Fitting a nanobody to a MerR-type protein

A surface that mixes opposing charges, exposed backbone and small greasy patches is an awkward thing to bind. Every polar group a binder covers gives up its water and needs a new partner, while nonpolar groups need a close fit. That is the problem at this site on an HTH merR-type domain-containing protein from Lachnospiraceae, and the binder is a 116-residue nanobody. Nothing here is measured: all structures and effects on binding come from a model that predicts structures.

The target: MEKALLTSKDASNLIGCSQSTLRNYEVEGLIIPVMKVGKRRYYSSSQVQKFIVECCGGSDEIAYVQGRFFMTSLDVQQRLSLSYEALDELDKQGVLSPCRRLPLSHKRLYSERDVENFISSL

The starting nanobody: EVQLVESGGGLVQAGGSLRLSCAASGSISSFKMMGWYRQAPGKQRVVVASITSGGSTFYSNSVKGRFTISRDNAKNTVYLQMNSLKPEDTAVYYCWLWKSGGGDYWGQGTQVTVSS

Here is the predicted structure of the unmutated complex.
Amino acid sequence: MEKALLTSKDASNLIGCSQSTLRNYEVEGLIIPVMKVGKRRYYSSSQVQKFIVECCGGSDEIAYVQGRFFMTSLDVQQRLSLSYEALDELDKQGVLSPCRRLPLSHKRLYSERDVENFISSL
Amino acid sequence: EVQLVESGGGLVQAGGSLRLSCAASGSISSFKMMGWYRQAPGKQRVVVASITSGGSTFYSNSVKGRFTISRDNAKNTVYLQMNSLKPEDTAVYYCWLWKSGGGDYWGQGTQVTVSS
Repeated sequence: MEKALLTSKDASNLIGCSQSTLRNYEVEGLIIPVMKVGKRRYYSSSQVQKFIVECCGGSDEIAYVQGRFFMTSLDVQQRLSLSYEALDELDKQGVLSPCRRLPLSHKRLYSERDVENFISSL
Repeated sequence: EVQLVESGGGLVQAGGSLRLSCAASGSISSFKMMGWYRQAPGKQRVVVASITSGGSTFYSNSVKGRFTISRDNAKNTVYLQMNSLKPEDTAVYYCWLWKSGGGDYWGQGTQVTVSS
């Protein structure tokens, strides 16, 4: 059952960014809270899913594994002992790919599940 | 393999305009993000503007309000309209496309020089 309202913490976790980055997206007009109560910002599930698809190049599928869902390119490089170039080659081959990229910075985000699945396949 | 060819660069006086084009050798409709980076002499390559498959556009603060990114999927082309050019816009401009499972695709770059 999907929650009607998400806090800034919930929304940023689903997107894979910090709360300060989410605030910057609001300043830039990329995603605006549906409601503010006092100083707290709230988002709908549907607007977060739409943001992920339309602004991050991702699917609306979100997988939660033990509370950590995303790894940066640096995290993956360290986890796999690979260079940036080797990681880029895995993406080109469709073997291990980012699930989305953050707008503005184009920062790559990898699903933790995809990385662990890749490791298990070795 | 999709190849990218930039055109439209050149020498222009400050305040002038240029339109960059990035022609892809294949369909761009499958790409999730498309955009332009630039690299000034002695500096790192940085994002200028991007557009997603959903039509959302993003701009670096230094170009916001002056540059406009667009695409034409029928022509497999991404554009950057650059208005009110400044000397600090002088750089090699690179077309960039990305899709998950395909990696980053880069053009060869086109020089833009803005004289004061």

Residues are numbered sequentially along each chain, without an antibody numbering scheme. At the start, the binder's CDR2 lies against the target's helical E54 and C55, while CDR3 reaches D91, P98 and the strand carrying R101. The binder's Y37, V47, S50 and W96 gather around the target's H106. Each variant is built on the best design so far, the incumbent, and compared with it.

Does G101→P, in CDR3, raise predicted binding? It does. The glycine's backbone hydrogen-bonds to the target's D91 and S97, whereas proline only grazes them and G94. The binder's W98 also loses its packing on P98, but its G102 gains backbone bonding to D91 and its K32 bonds to the backbone of G57. Replacing a floppy glycine may help the loop settle. This variant becomes the incumbent.

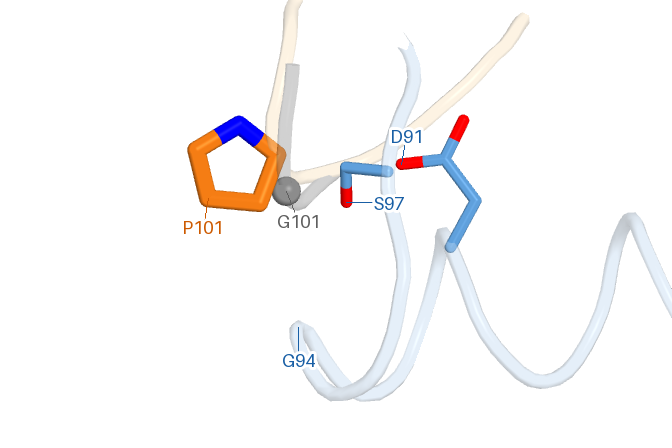
G101→P beside the target's D91, G94 and S97, with the old residue in gray, the new one in orange and target residues in blue. These views use one predicted model apiece and draw its polar contacts as dashes; the text goes by what most predictions agree on, which may be fewer bonds.

Is the binder with G102→R, next along the loop, predicted to be weaker or stronger? Much weaker. Arginine keeps the glycine's backbone hydrogen bonds to the target's D91 and adds one to the backbone of K92, so the contacts don't explain the drop. Perhaps this turn needs a shape that comes easily only to glycine.

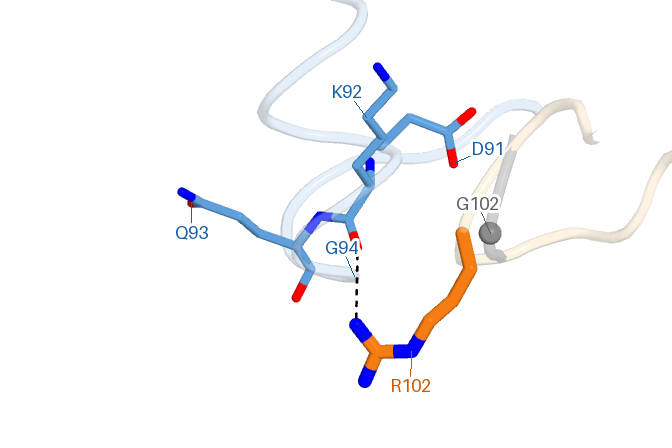
G102→R with the target's D91, K92, Q93 and G94.

If T52→Y in CDR2 and S100→L in CDR3 went in together, would the modelled complex be more or less stable? More stable. Threonine packs on the target's C55 and bonds to the E54 backbone. Tyrosine keeps C55 and reaches farther, packing on P103 and hydrogen-bonding to H106 and the L104 backbone. The binder's S53 and G54 take over at E54, though its V47 and S50 lose H106 and its K32 loses the bond to G57. Leucine, meanwhile, trades serine's bond to the P98 backbone for packing on that proline. Neither swap can claim the gain alone, and both are carried forward.

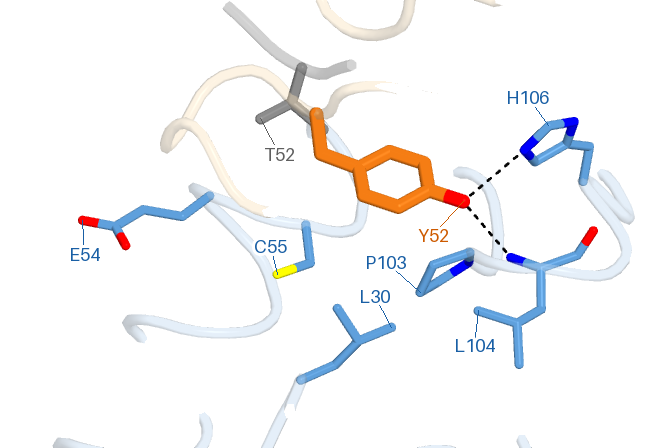
T52→Y among the target's L30, E54, C55, P103, L104 and H106.

Does Y59→L, in CDR2, damage predicted binding? It doesn't; binding holds about steady. Either side chain merely brushes the target's E28, so there seems little to lose. The binder's V47 and S50 regain their contacts with H106 to no clear benefit, and the incumbent stays.

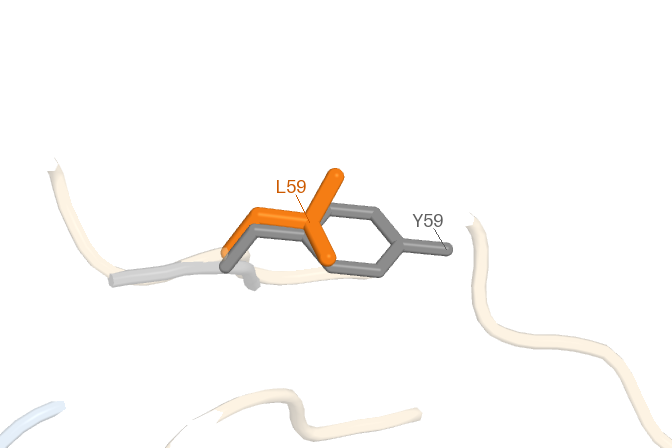
Y59→L, with no target residue close enough to be drawn.

How does pairing Y52→F with G103→K alter the predicted interaction? It is greatly diminished, and the model finds no convincing way to dock the binder. Phenylalanine lacks the hydroxyl that tyrosine can offer the target's H106 and L104. Lysine puts a long, charged side chain where CDR3's glycine bonds to D91 through its backbone. Either swap could be responsible.

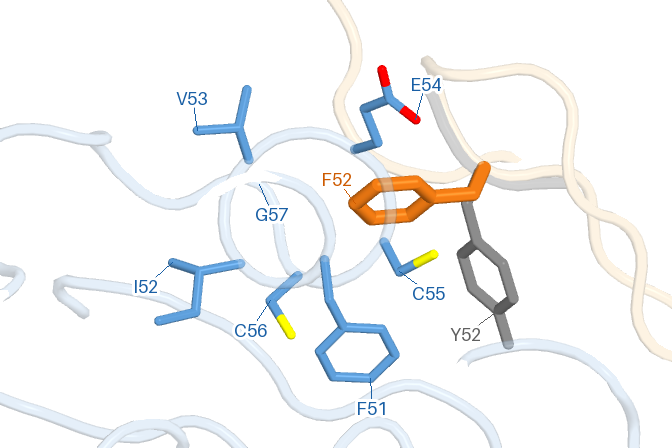
Y52→F, laid onto the earlier design's pose, with the target's F51 through G57.

Does D104→G, in CDR3, raise predicted binding? It doesn't; it lowers it sharply. The aspartate forms a salt bridge with the target's R101 and a backbone hydrogen bond to K92, though it also sits near the like-charged D88. With glycine the binder adopts a different pose, leaving this position in faint contact with the target's K50 and E54. The salt bridge appears to be worth more than the nearby repulsion costs.

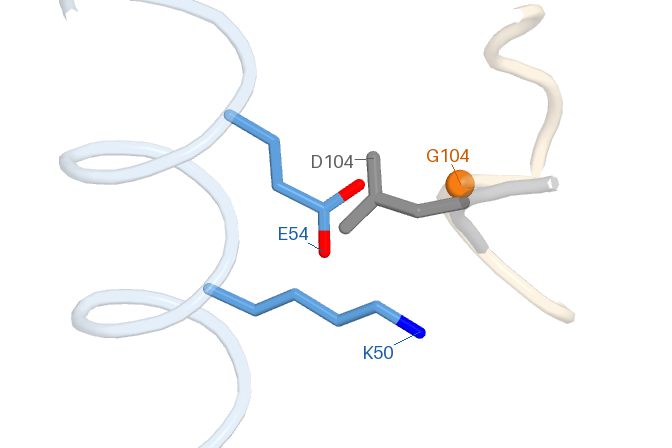
D104→G near the target's K50 and E54, with the old binder laid onto the new pose.

Weaker or stronger, in the model: the binder with F58→P in CDR2? Stronger. In the incumbent, phenylalanine packs on the target's E28 and L104, and proline keeps only L104. However, the binder's M33 and V47 now pack on H106, and its S50 hydrogen-bonds to it. A compact, rigid residue may let this face sit more snugly, although the H106 contacts are unlikely to be the whole story, since Y59→L restores some of them without a gain. P58 joins the incumbent.

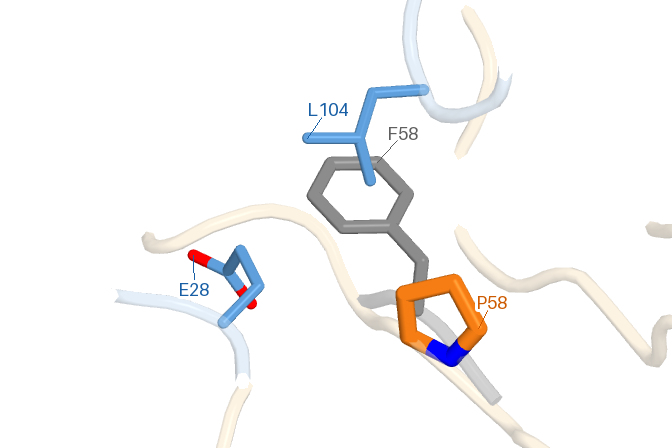
F58→P beside the target's E28 and L104.

With S56→R in CDR2 and P101→I in CDR3, would the predicted complex be more or less stable? Far less stable. Serine scarcely meets the target's L30 and C55, while arginine packs on L30 and bonds to the G29 backbone. Isoleucine stays as peripheral as proline. But the pose shifts: the binder's M33 loses its packing on H106, Y52 its hydrogen bond to H106, and W98 its packing on R100. New contacts at the rim seem poor payment for central ones, though the blame can't be pinned on either swap.

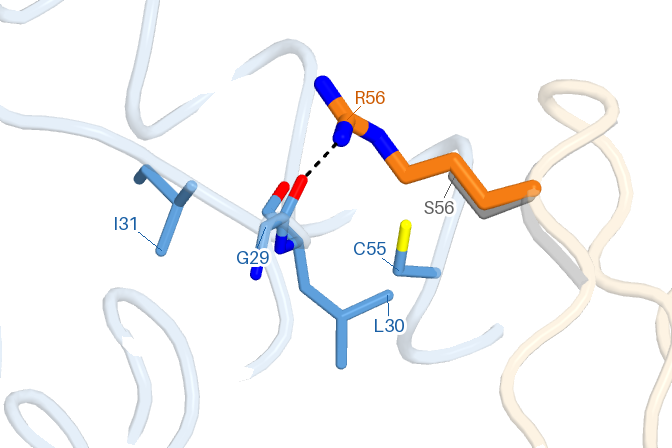
S56→R with the target's G29, L30, I31 and C55.

Does D104→E damage predicted binding? It does, severely. Glutamate carries the same charge on a slightly longer arm, yet it makes no salt bridge with the target's R101 and ends up against L82 and S83 in a new pose. The binder's L100 comes off P98, and its G102 loses its bonds to D91. Taken with the glycine result, this suggests that the position needs aspartate's reach as well as its charge.

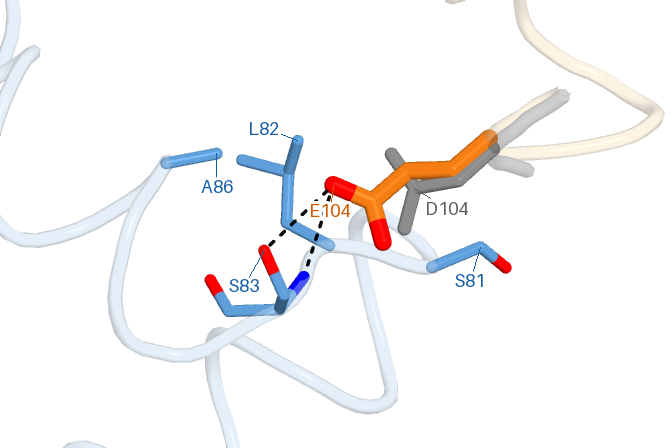
D104→E near the target's S81, L82, S83 and A86, with the old binder laid onto the new pose.

What do S53→N and G54→V, together in CDR2, do to the modelled interaction? They weaken it greatly. The original pair hydrogen-bonds to the backbone of the target's V53 and E54, partly through its own backbone. Asparagine retains a bond to E54 and valine packs on L30 and C55, but the backbone-to-backbone pairing disappears. The binder's Y52 also loses C55, and its W98 loses R100. Added bulk probably keeps the two backbones apart.

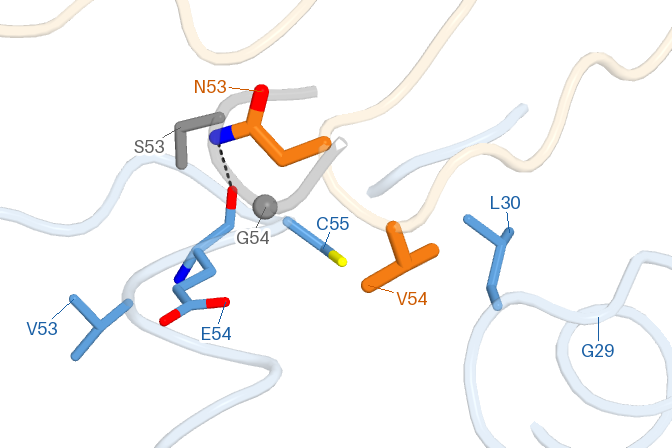
S53→N and G54→V with the target's G29, L30, V53, E54 and C55.

Does P101→H raise predicted binding? It doesn't; binding is about flat. Histidine packs on the target's S97, which proline only skims. The binder's L100 moves from P98 to C99 and its W98 picks up G57, while its G102 loses its bonds to D91. These gains and losses may cancel, and proline's ring is apparently not the only alternative to glycine here. The incumbent keeps P101.

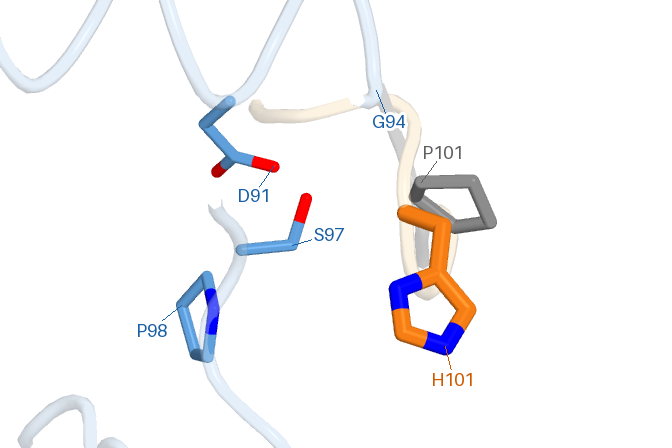
P101→H beside the target's D91, G94, S97 and P98.

Is S53→A expected to make the binder weaker or stronger? Neither. Alanine gives up serine's side-chain bonds to the backbone of the target's V53 and E54, but keeps the backbone-to-backbone bond with E54. The hydroxyl looks dispensable so long as the main chain stays in place. The incumbent is unchanged.

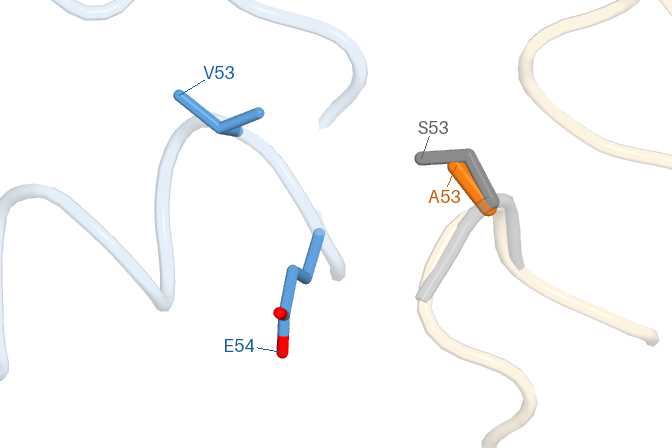
S53→A next to the target's V53 and E54.

If Y52→G and P58→N both went in, would the computed complex be more or less stable? Much less stable, with no reliable pose. Glycine removes the side chain that spans the target's C55, P103, L104 and H106, and asparagine puts a polar group where proline packs on L104. Both also free up the CDR2 backbone, and their effects can't be separated.

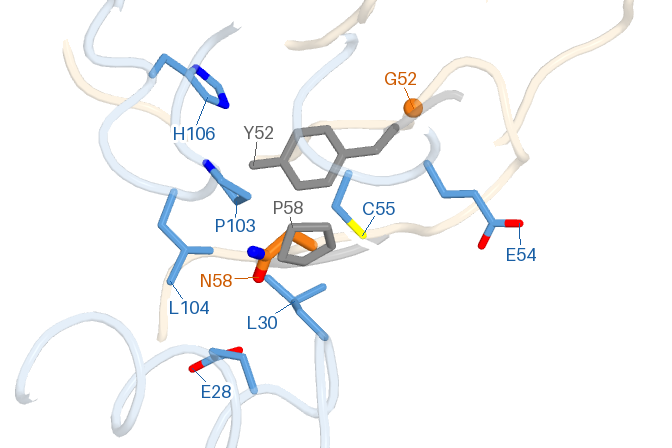
Y52→G and P58→N, laid onto the earlier design's pose, with the target's E28, L30, E54, C55, P103, L104 and H106.

Does G103→I harm predicted binding? It does, badly, and the model cannot place the binder with confidence. By now this CDR3 glycine only just reaches the target's D91, so lost contacts hardly account for the result. More likely the loop needs glycine's flexibility or has no room for a large side chain, which would also fit the variant carrying lysine here.

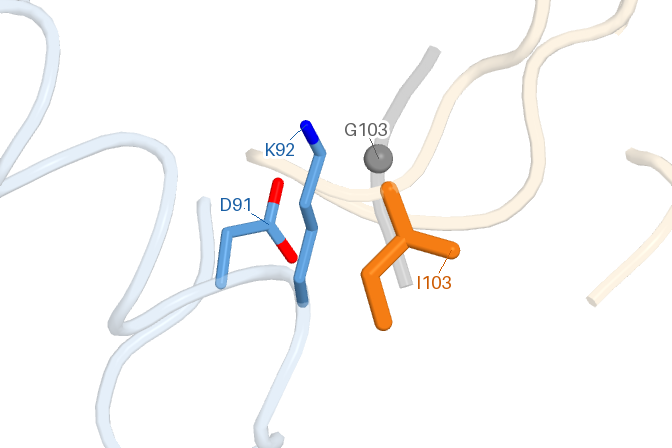
G103→I, laid onto the earlier design's pose, near the target's D91 and K92.

How does L100→V alter the predicted interaction? It leaves it essentially unaltered. Leucine packs on the target's P98, while the shorter valine only grazes S97 and P98. Close packing at this spot seems optional, and the incumbent retains its leucine.

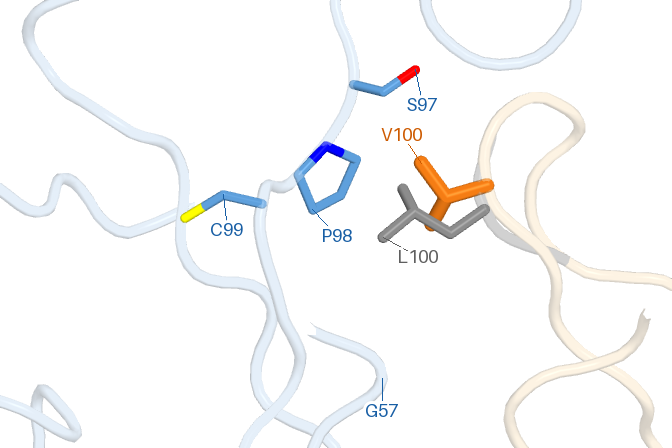
L100→V with the target's G57, S97, P98 and C99.

Do Y52→T and L100→P together raise predicted binding? They don't; they lower it steeply. Threonine returns to the target's C55 and the E54 backbone, abandoning tyrosine's contacts with P103, L104 and H106, and the binder's M33 loses H106 too. Proline makes only glancing contact around P98. Losing the tyrosine is a plausible cause, but a proline that distorts CDR3 could matter as well.

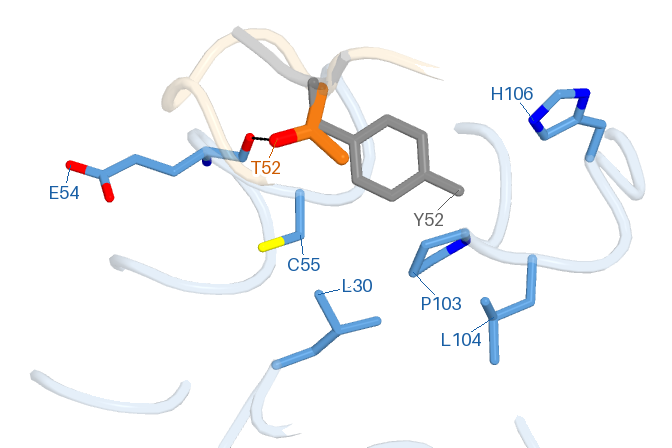
Y52→T among the target's L30, E54, C55, P103, L104 and H106.

Weaker or stronger, by prediction: the binder with S50→P in CDR2? Neither, to any clear degree. Serine's hydrogen bond to the target's H106 gives way to proline packing on the same residue. The binder's P58 gains contact with L30, while its M33 loses H106. The histidine seems to accept either kind of neighbor here, and the incumbent stays.

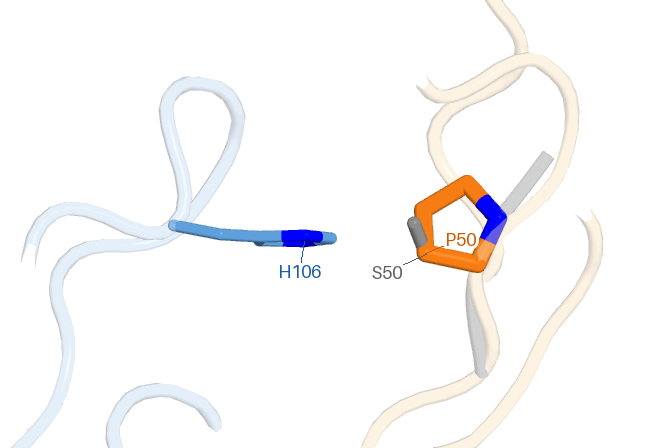
S50→P beside the target's H106.

The best design overall carries T52→Y, F58→P, S100→L and G101→P. It is predicted to bind far better than the starting nanobody, with a confidently modelled interface.

Its sequence: EVQLVESGGGLVQAGGSLRLSCAASGSISSFKMMGWYRQAPGKQRVVVASIYSGGSTPYSNSVKGRFTISRDNAKNTVYLQMNSLKPEDTAVYYCWLWKLPGGDYWGQGTQVTVSS

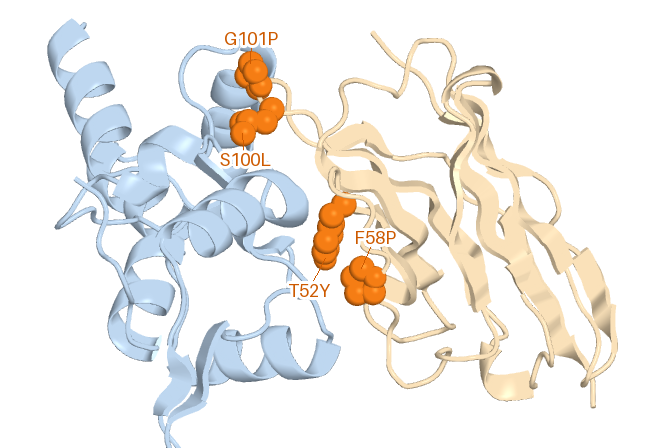
The whole final complex, with the target in pale blue, the binder in pale orange and the side chains that differ from the start as orange spheres.

For this target, the predictions favor a binder that surrounds H106 and holds on to R101. The binder's M33, Y37, V47, S50 and W96 enclose the histidine, joined by Y52, whose ring and hydroxyl bridge from C55 to P103, L104 and H106. Every variant that replaces this tyrosine fares much worse, though always alongside a second swap. The target's R101 takes packing from M33, W96 and W98 and a salt bridge from D104, where neither glutamate nor glycine substitutes. At the edge, the binder's K64 pairs with E28.

Elsewhere the predictions favor small residues at binder positions 53 and 54, so that their backbone can meet the target's E54, a compact proline at 58, and glycines at 102 and 103 near D91. There is some freedom at 50, 59, 100 and 101. The things to avoid are bulk in the CDR2 turn or on those CDR3 glycines, any change to D104, and new rim contacts that come at the expense of the grip on H106 and R101.